The target was the phosphocarrier protein HPr from Lachnospiraceae.

Target sequence: MKQFDFVVQASVGIHARPAMQLVNLTRKFQSNIKLSYNGNSANAKNIVSVLMLRANQGAEVVFLINGPDEEEAYKQLQEFCETNL

Starting minibinder sequence: SGAERAVEAIIVLGLALEKEVEDPDLVRRIRRLVRKAERAEARAGDPGARAEARRLVGEFERLADAIVRRAGNVNKTMVRRAKGLVREDFNQ

Predicted starting complex, target first:
């Protein structure tokens, strides 16, 4: 299992387009990927669940990654967040 | 703006619903709505953009209701949440 936190920098937050880009990325991996914010969690492969988190700019979110390709997912998700969030 | 957020949500949620819904009439309606939302997104700064967004939100809500009512192989809770999310975005 791999875990990291991230503070959302994007002014729109994890909104429709960044959320879609995130979901497109997470779906490439076999690992289960959970995104948590403010006591709520979402399956990061489900666009509705991700959007319902309402993780705006400044939100501290936590990714939990568990599965056979978790190391590669961890690396790519960190890069995605740095570049897009 | 809330109108812009709602239009973008319609596009993203419409594309996701298209993958879940099997009824060909509903799929055609989803695709048509996504195309309308994409055109509205391109015109977001124009006069009347908010009024167009309002119309598209209404179309999305009616389509979501039809999906819940008619589609036998779809997560109805997810569809209802998507419906609410779009309206909530518009009202911001």
């Amino acid at each position: 299992m791999k875990q990291f936190d991230f503070v959302v920098q994007a002014s729109v937050g994890i909104h429709a387009r960044p959320a879609m880009q995130l979901v497109n990325l997470t779906r490439k991996f076999q690992s289960n990927i959970k995104l948590s914010y403010n006591g709520n969690s979402a399956n990061a492969k489900n666009i509705v669940s991700v959007l319902m988190l309402r993780a705006n700019q400044g939100a501290e979110v936590v990714f939990l990654i568990n599965g056979p390709d978790e190391e590669e997912a961890y690396k790519q998700l960190q890069e995605f967040c740095e570049t897009n969030l | 703006s809330g109108a812009e957020r709602a239009v973008e949500a319609i596009i993203v949620l419409g594309l996701a619903l298209e993958k879940e819904v099997e009824d060909p009439d509903l799929v055609r309606r989803i695709r048509r709505l996504v195309r309308k939302a994409e055109r509205a997104e391109a015109r977001a700064g124009d006069p009347g953009a908010r009024a167009e967004a309002r119309r598209l939100v209404g179309e999305f809500e009616r389509l979501a209701d039809a999906i819940v009512r008619r589609a036998g192989n779809v997560n109805k809770t997810m569809v209802r949440r998507a419906k609410g999310l779009v309206r909530e975005d518009f009202n911001q």

All structures and binding effects described here came from computation, and none was measured.

Glu8Leu, in helix 1 of the binder, left it a far weaker predicted binder than the starting design. The glutamate had formed a hydrogen bond to target His15, whereas the leucine rested against target Ala16. A small hydrophobic contact apparently did not make up for the loss of the carboxylate, and the starting design remained the incumbent.

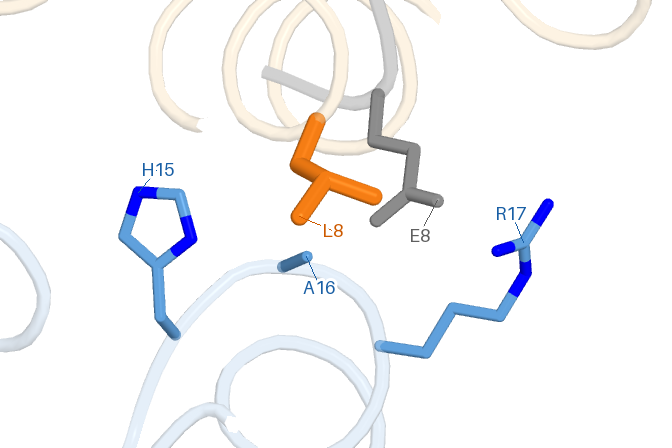
Binder Glu8Leu, with the old side chain in gray, the new one in orange, and target His15, Ala16 and Arg17 in blue. Only one of the repeated predictions is pictured each time, with dashes for its possible hydrogen bonds; a bond that most other predictions lack is treated as absent in the text.

Against the incumbent, Arg81His in helix 4 was predicted to win on binding. The arginine had only grazed target Val48, Ser49 and Met52, while the histidine settled against Met52. A compact ring may have suited the methionine better than a long, flexible, charged side chain did. His81 was carried forward.

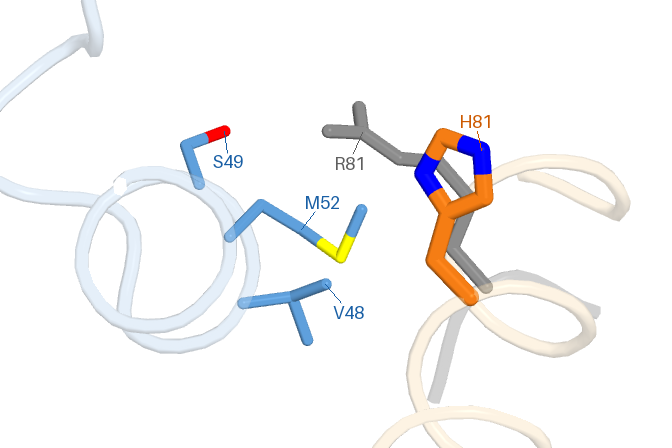
Binder Arg81His, shown with target Val48, Ser49 and Met52.

With Ala82Leu, at the next position in helix 4, binding was expected to fall far below that of the incumbent. The alanine had made only marginal contact with target Val48. The leucine packed against that valine, but binder Leu85 lost its contact with target Met52. This suggested that the added bulk kept the rest of the helix from seating well, and Ala82 was retained.

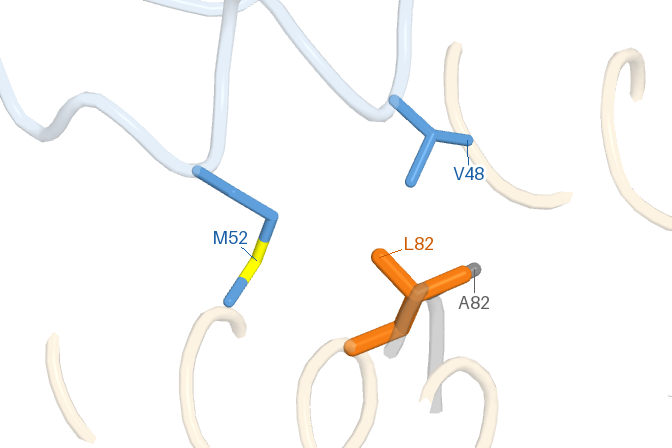
Binder Ala82Leu, shown with target Val48 and Met52.

Under Glu8Leu, now made in the design carrying His81, the modelled interaction with the target was disfavoured. In this incumbent, Glu8 only brushed target His15, Ala16 and Arg17, and the leucine again lay against Ala16. Elsewhere, binder Asp89 gained a hydrogen bond to target His15, while binder Arg5 came close to the like charge of target Arg54. Repulsion between the arginines may have added to the cost of removing the carboxylate. The replacement was dropped.

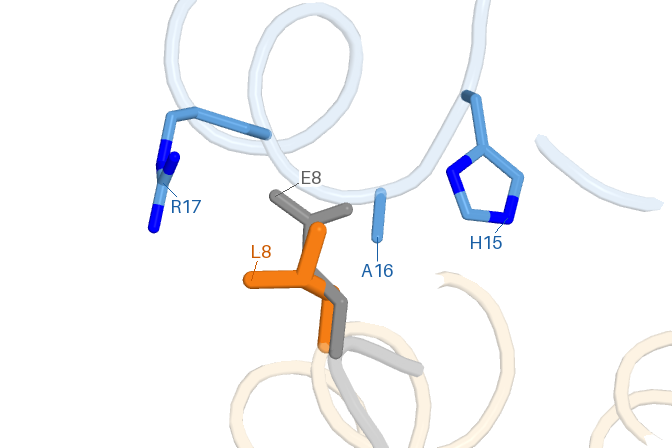
Binder Glu8Leu, shown with target His15, Ala16 and Arg17.

Glu88Asp in helix 4 of the binder was expected to raise affinity for the target. Both acids formed a salt bridge with target Arg54, so the contacts alone did not explain the gain. Aspartate is shorter by one methylene group and may have given up less freedom of movement to hold the same charge pair. Asp88 joined His81 in the incumbent.

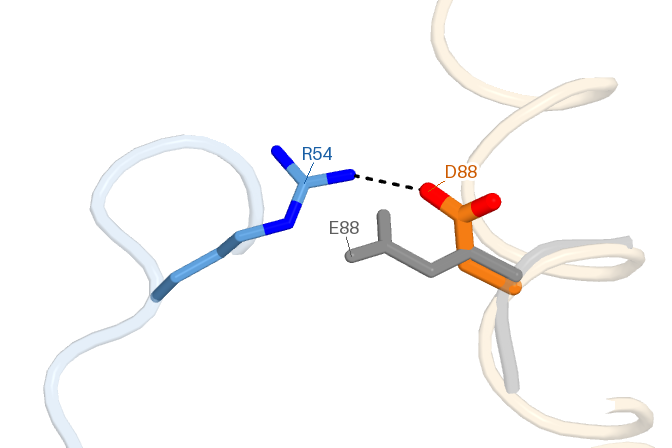
Binder Glu88Asp, shown with target Arg54.

The Met78Trp variant was built from that incumbent and was computed to be the weaker binder. The methionine, in helix 4, had lain against target Val48. The tryptophan kept this contact and added a hydrogen bond to Asn46, in a target loop, so nothing in the contacts accounted for the loss. The large, rigid indole may have been awkward to accommodate. It was not kept.

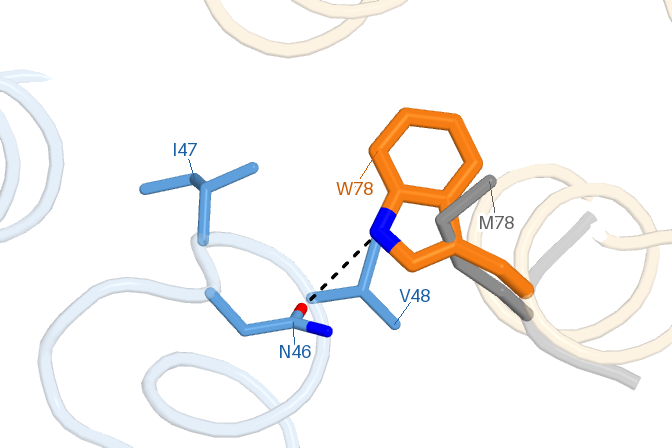
Binder Met78Trp, shown with target Asn46, Ile47 and Val48.

Glu41Gln, in helix 2, made the design a weaker binder in the prediction. The glutamate had formed a salt bridge with target Arg17, which the glutamine scarcely reached. Because the two side chains are similar in size and shape, the result pointed to the negative charge as the useful feature. Glu41 stayed.

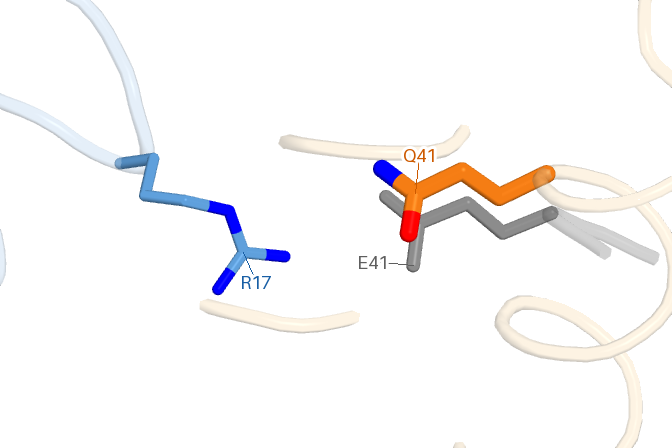
Binder Glu41Gln, shown with target Arg17.

Set against the incumbent, Ala82Glu lost heavily on predicted binding. The alanine had sat at the edge of contact with target Val48, but the variant could not be placed on the target with confidence, so its contacts could not be read. A larger, charged side chain was plausibly a poor fit beside the hydrophobic valine. The incumbent stood.

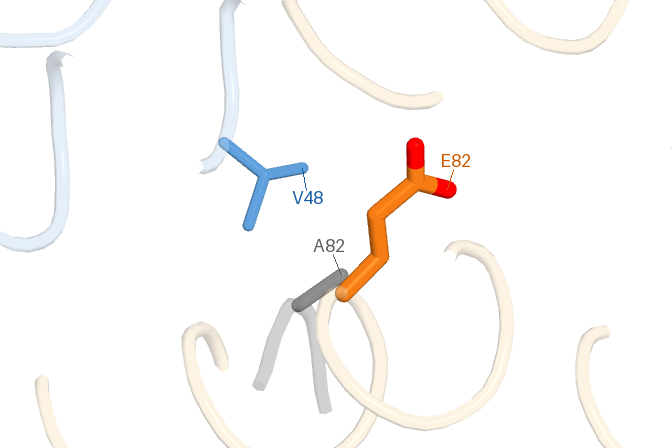
Binder Ala82Glu, shown with target Val48.

Once Met78Asp was introduced, binding was expected to increase relative to the incumbent. The aspartate preserved the methionine's packing against target Val48 and added a hydrogen bond to target Asn46. Tryptophan had reached the same two partners and fared worse, so the hydrogen bond alone was not a sufficient explanation. The smaller size or the negative charge of aspartate may have made the difference. Asp78 was carried forward with His81 and Asp88.

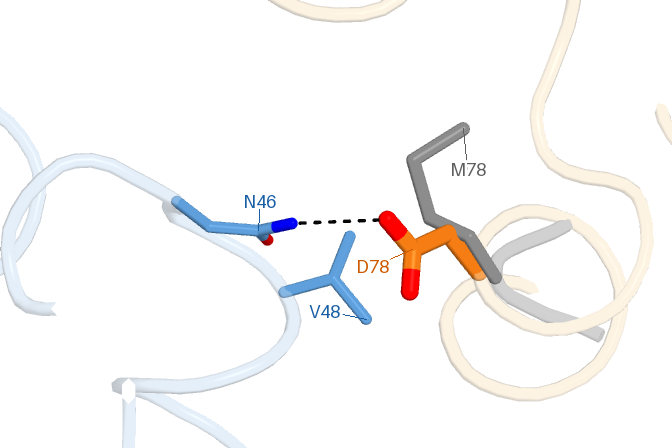
Binder Met78Asp, shown with target Asn46 and Val48.

In the His81Tyr variant, interaction with the target was predicted to be disfavoured. The histidine had leaned on target Met52, and the tyrosine touched both Met52 and Val48, so the loss was not evident from the contacts. Taken with the earlier result for arginine, this suggested that the position suited a compact ring better than a longer side chain. His81 was retained.

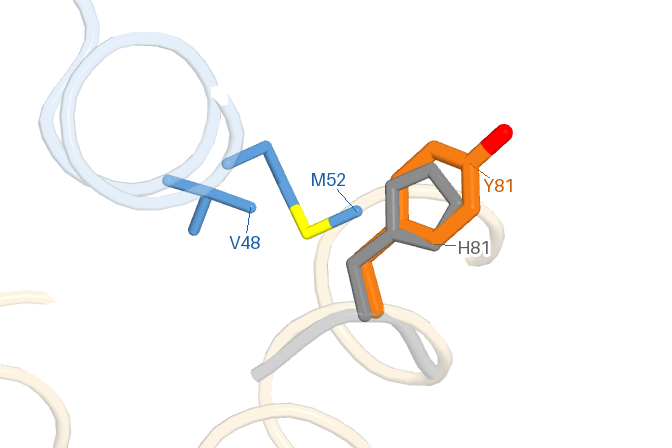
Binder His81Tyr, shown with target Val48 and Met52.

Glu41Leu in the binder was expected to lower affinity for the target. The salt bridge to target Arg17 disappeared, and the leucine found no lasting contact in its place. A polar and a hydrophobic replacement had now both fallen short, which strengthened the inference that charge mattered here. The glutamate was kept.

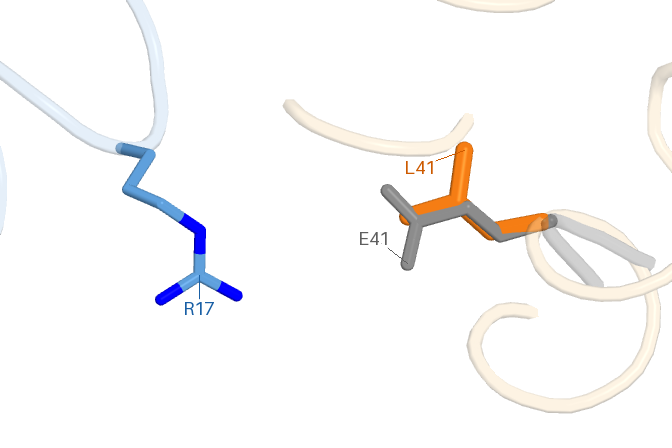
Binder Glu41Leu, shown with target Arg17.

The Arg5Glu variant, altered in helix 1 of the incumbent, was modelled as neither clearly stronger nor clearly weaker. The arginine had packed against target His15 and shared a backbone hydrogen bond with it, whereas the glutamate kept only the packing. Neither that bond nor the sign of the charge seemed to matter much. With no gain to adopt, Arg5 stayed.

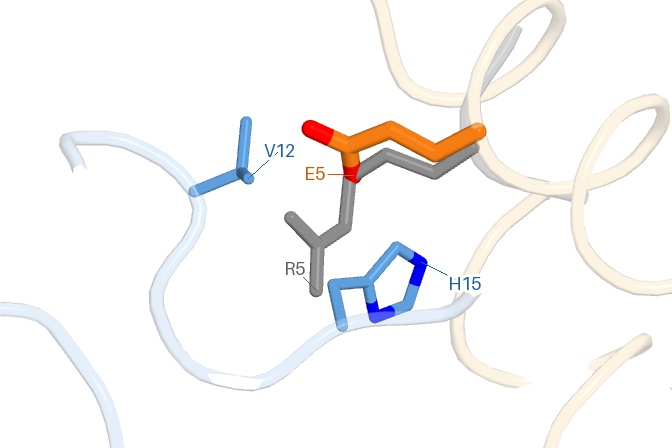
Binder Arg5Glu, shown with the target's Val12 and His15.

Glu8His left the design a much weaker predicted binder. In the incumbent at this stage, Glu8 lay against target Ala16 and Arg17 and formed a salt bridge with the arginine. The variant gave no reliable binding arrangement, so no new contacts could be assigned. Histidine, like leucine, lacks a negative charge, and this part of the target probably favoured an acid. The replacement was set aside.

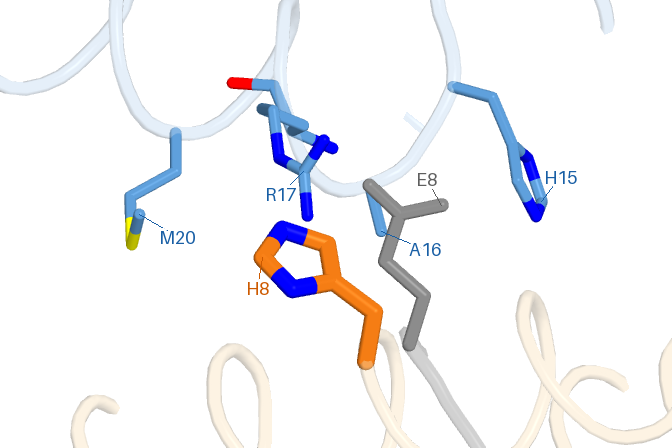
Binder Glu8His, shown with target His15, Ala16, Arg17 and Met20.

Compared with the incumbent, Ala82Gln was predicted to lose on binding by a wide margin. The glutamine made fuller contact with target Val48 than the alanine had, but binder Asp78 lost both its hydrogen bond to target Asn46 and its own packing against Val48. Hydrophobic, acidic and neutral polar replacements had all been very costly here, which made size the likeliest common cause. Ala82 remained.

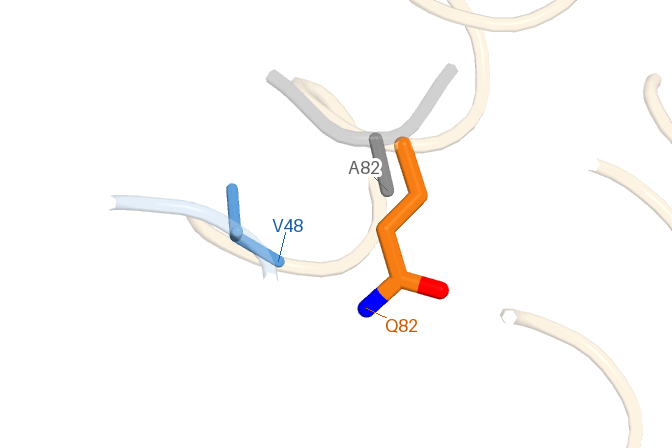
Binder Ala82Gln, shown with target Val48.

With Val12Ala in helix 1 of the binder, binding was expected to decrease sharply from the incumbent's level. The valine had nestled against target Ala16, Met20 and Ile47, while the alanine reached only Ala16. Binder His81 also lost its contact with target Met52. The branched side chain appeared to cover a hydrophobic patch and perhaps helped to position helix 4 on the target as well. The valine was kept.

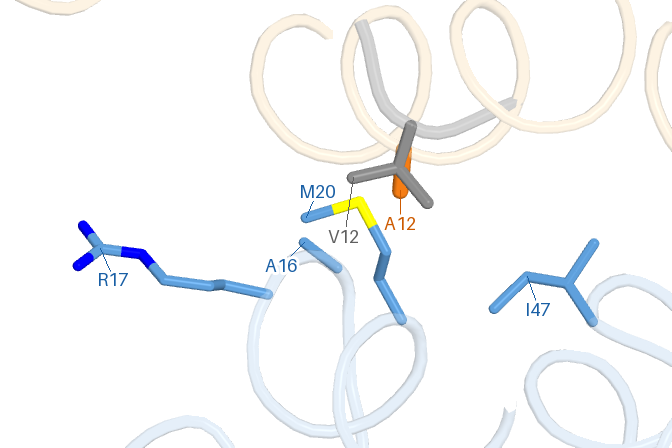
Binder Val12Ala, shown with target Ala16, Arg17, Met20 and Ile47.

Under Asn75Asp, in a binder loop, the computed interaction with the target was essentially unaffected. Neither side chain made a persistent contact with the target, so the added charge presumably had little to act on. The incumbent was unchanged.

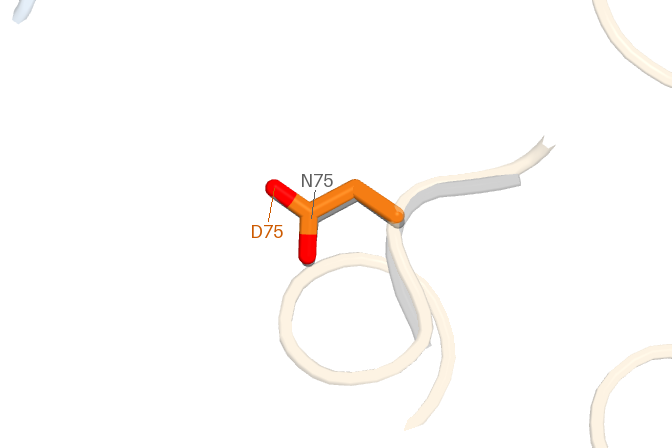
Binder Asn75Asp, with no target residue near enough to be drawn.

Arg5Asn in the binder was expected to leave affinity roughly intact. Like glutamate at this position, the asparagine stayed against target His15 without the backbone hydrogen bond. Positive, negative and neutral side chains had thus performed about equally, suggesting a tolerant position. Arg5 was retained.

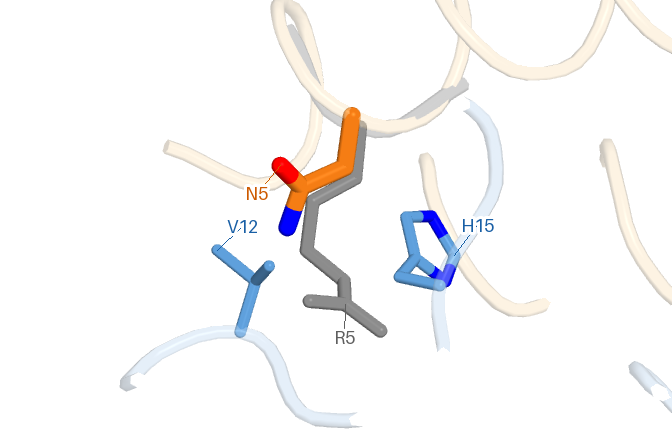
Binder Arg5Asn, shown with the target's Val12 and His15.

The best design overall combined Met78Asp, Arg81His and Glu88Asp, all in helix 4. It was predicted to bind far better than the starting design, and its interface was modelled with confidence.

Final sequence: SGAERAVEAIIVLGLALEKEVEDPDLVRRIRRLVRKAERAEARAGDPGARAEARRLVGEFERLADAIVRRAGNVNKTDVRHAKGLVRDDFNQ

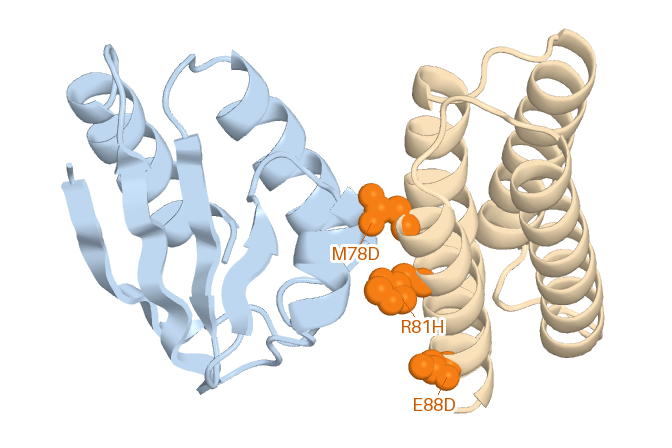
The whole final complex, with the target in pale blue, the binder in pale orange, and the side chains that differ from the start as orange spheres.

Taken together, the predictions favoured a binder that covered the hydrophobic residues on the target's helices and met the nearby polar residues with acids. Binder position 12 needed more hydrophobic bulk than alanine offered, with valine spanning target Ala16, Met20 and Ile47. Binder Leu13 lay against target Leu51, and binder Leu85 against target Leu51 and Met52, although neither was varied. At binder position 81, the compact histidine ring was preferred to arginine or tyrosine beside target Met52.

Among the binder's polar positions, the predictions favoured glutamate at 8 and 41, both paired with target Arg17, aspartate at 88 for target Arg54, and aspartate at 78 for target Asn46 and Val48. Binder Asp89 formed a hydrogen bond to target His15, and binder Lys19 remained near the like charge of target Arg27, but the effect of each was untested. Binder positions 5 and 75 tolerated the replacements tried. The changes to avoid, on these predictions, were removing the acid at 8 or 41, shrinking the valine at 12, placing a large aromatic side chain at 78 or 81, and enlarging Ala82, which hardly met the target yet appeared to have no room to spare.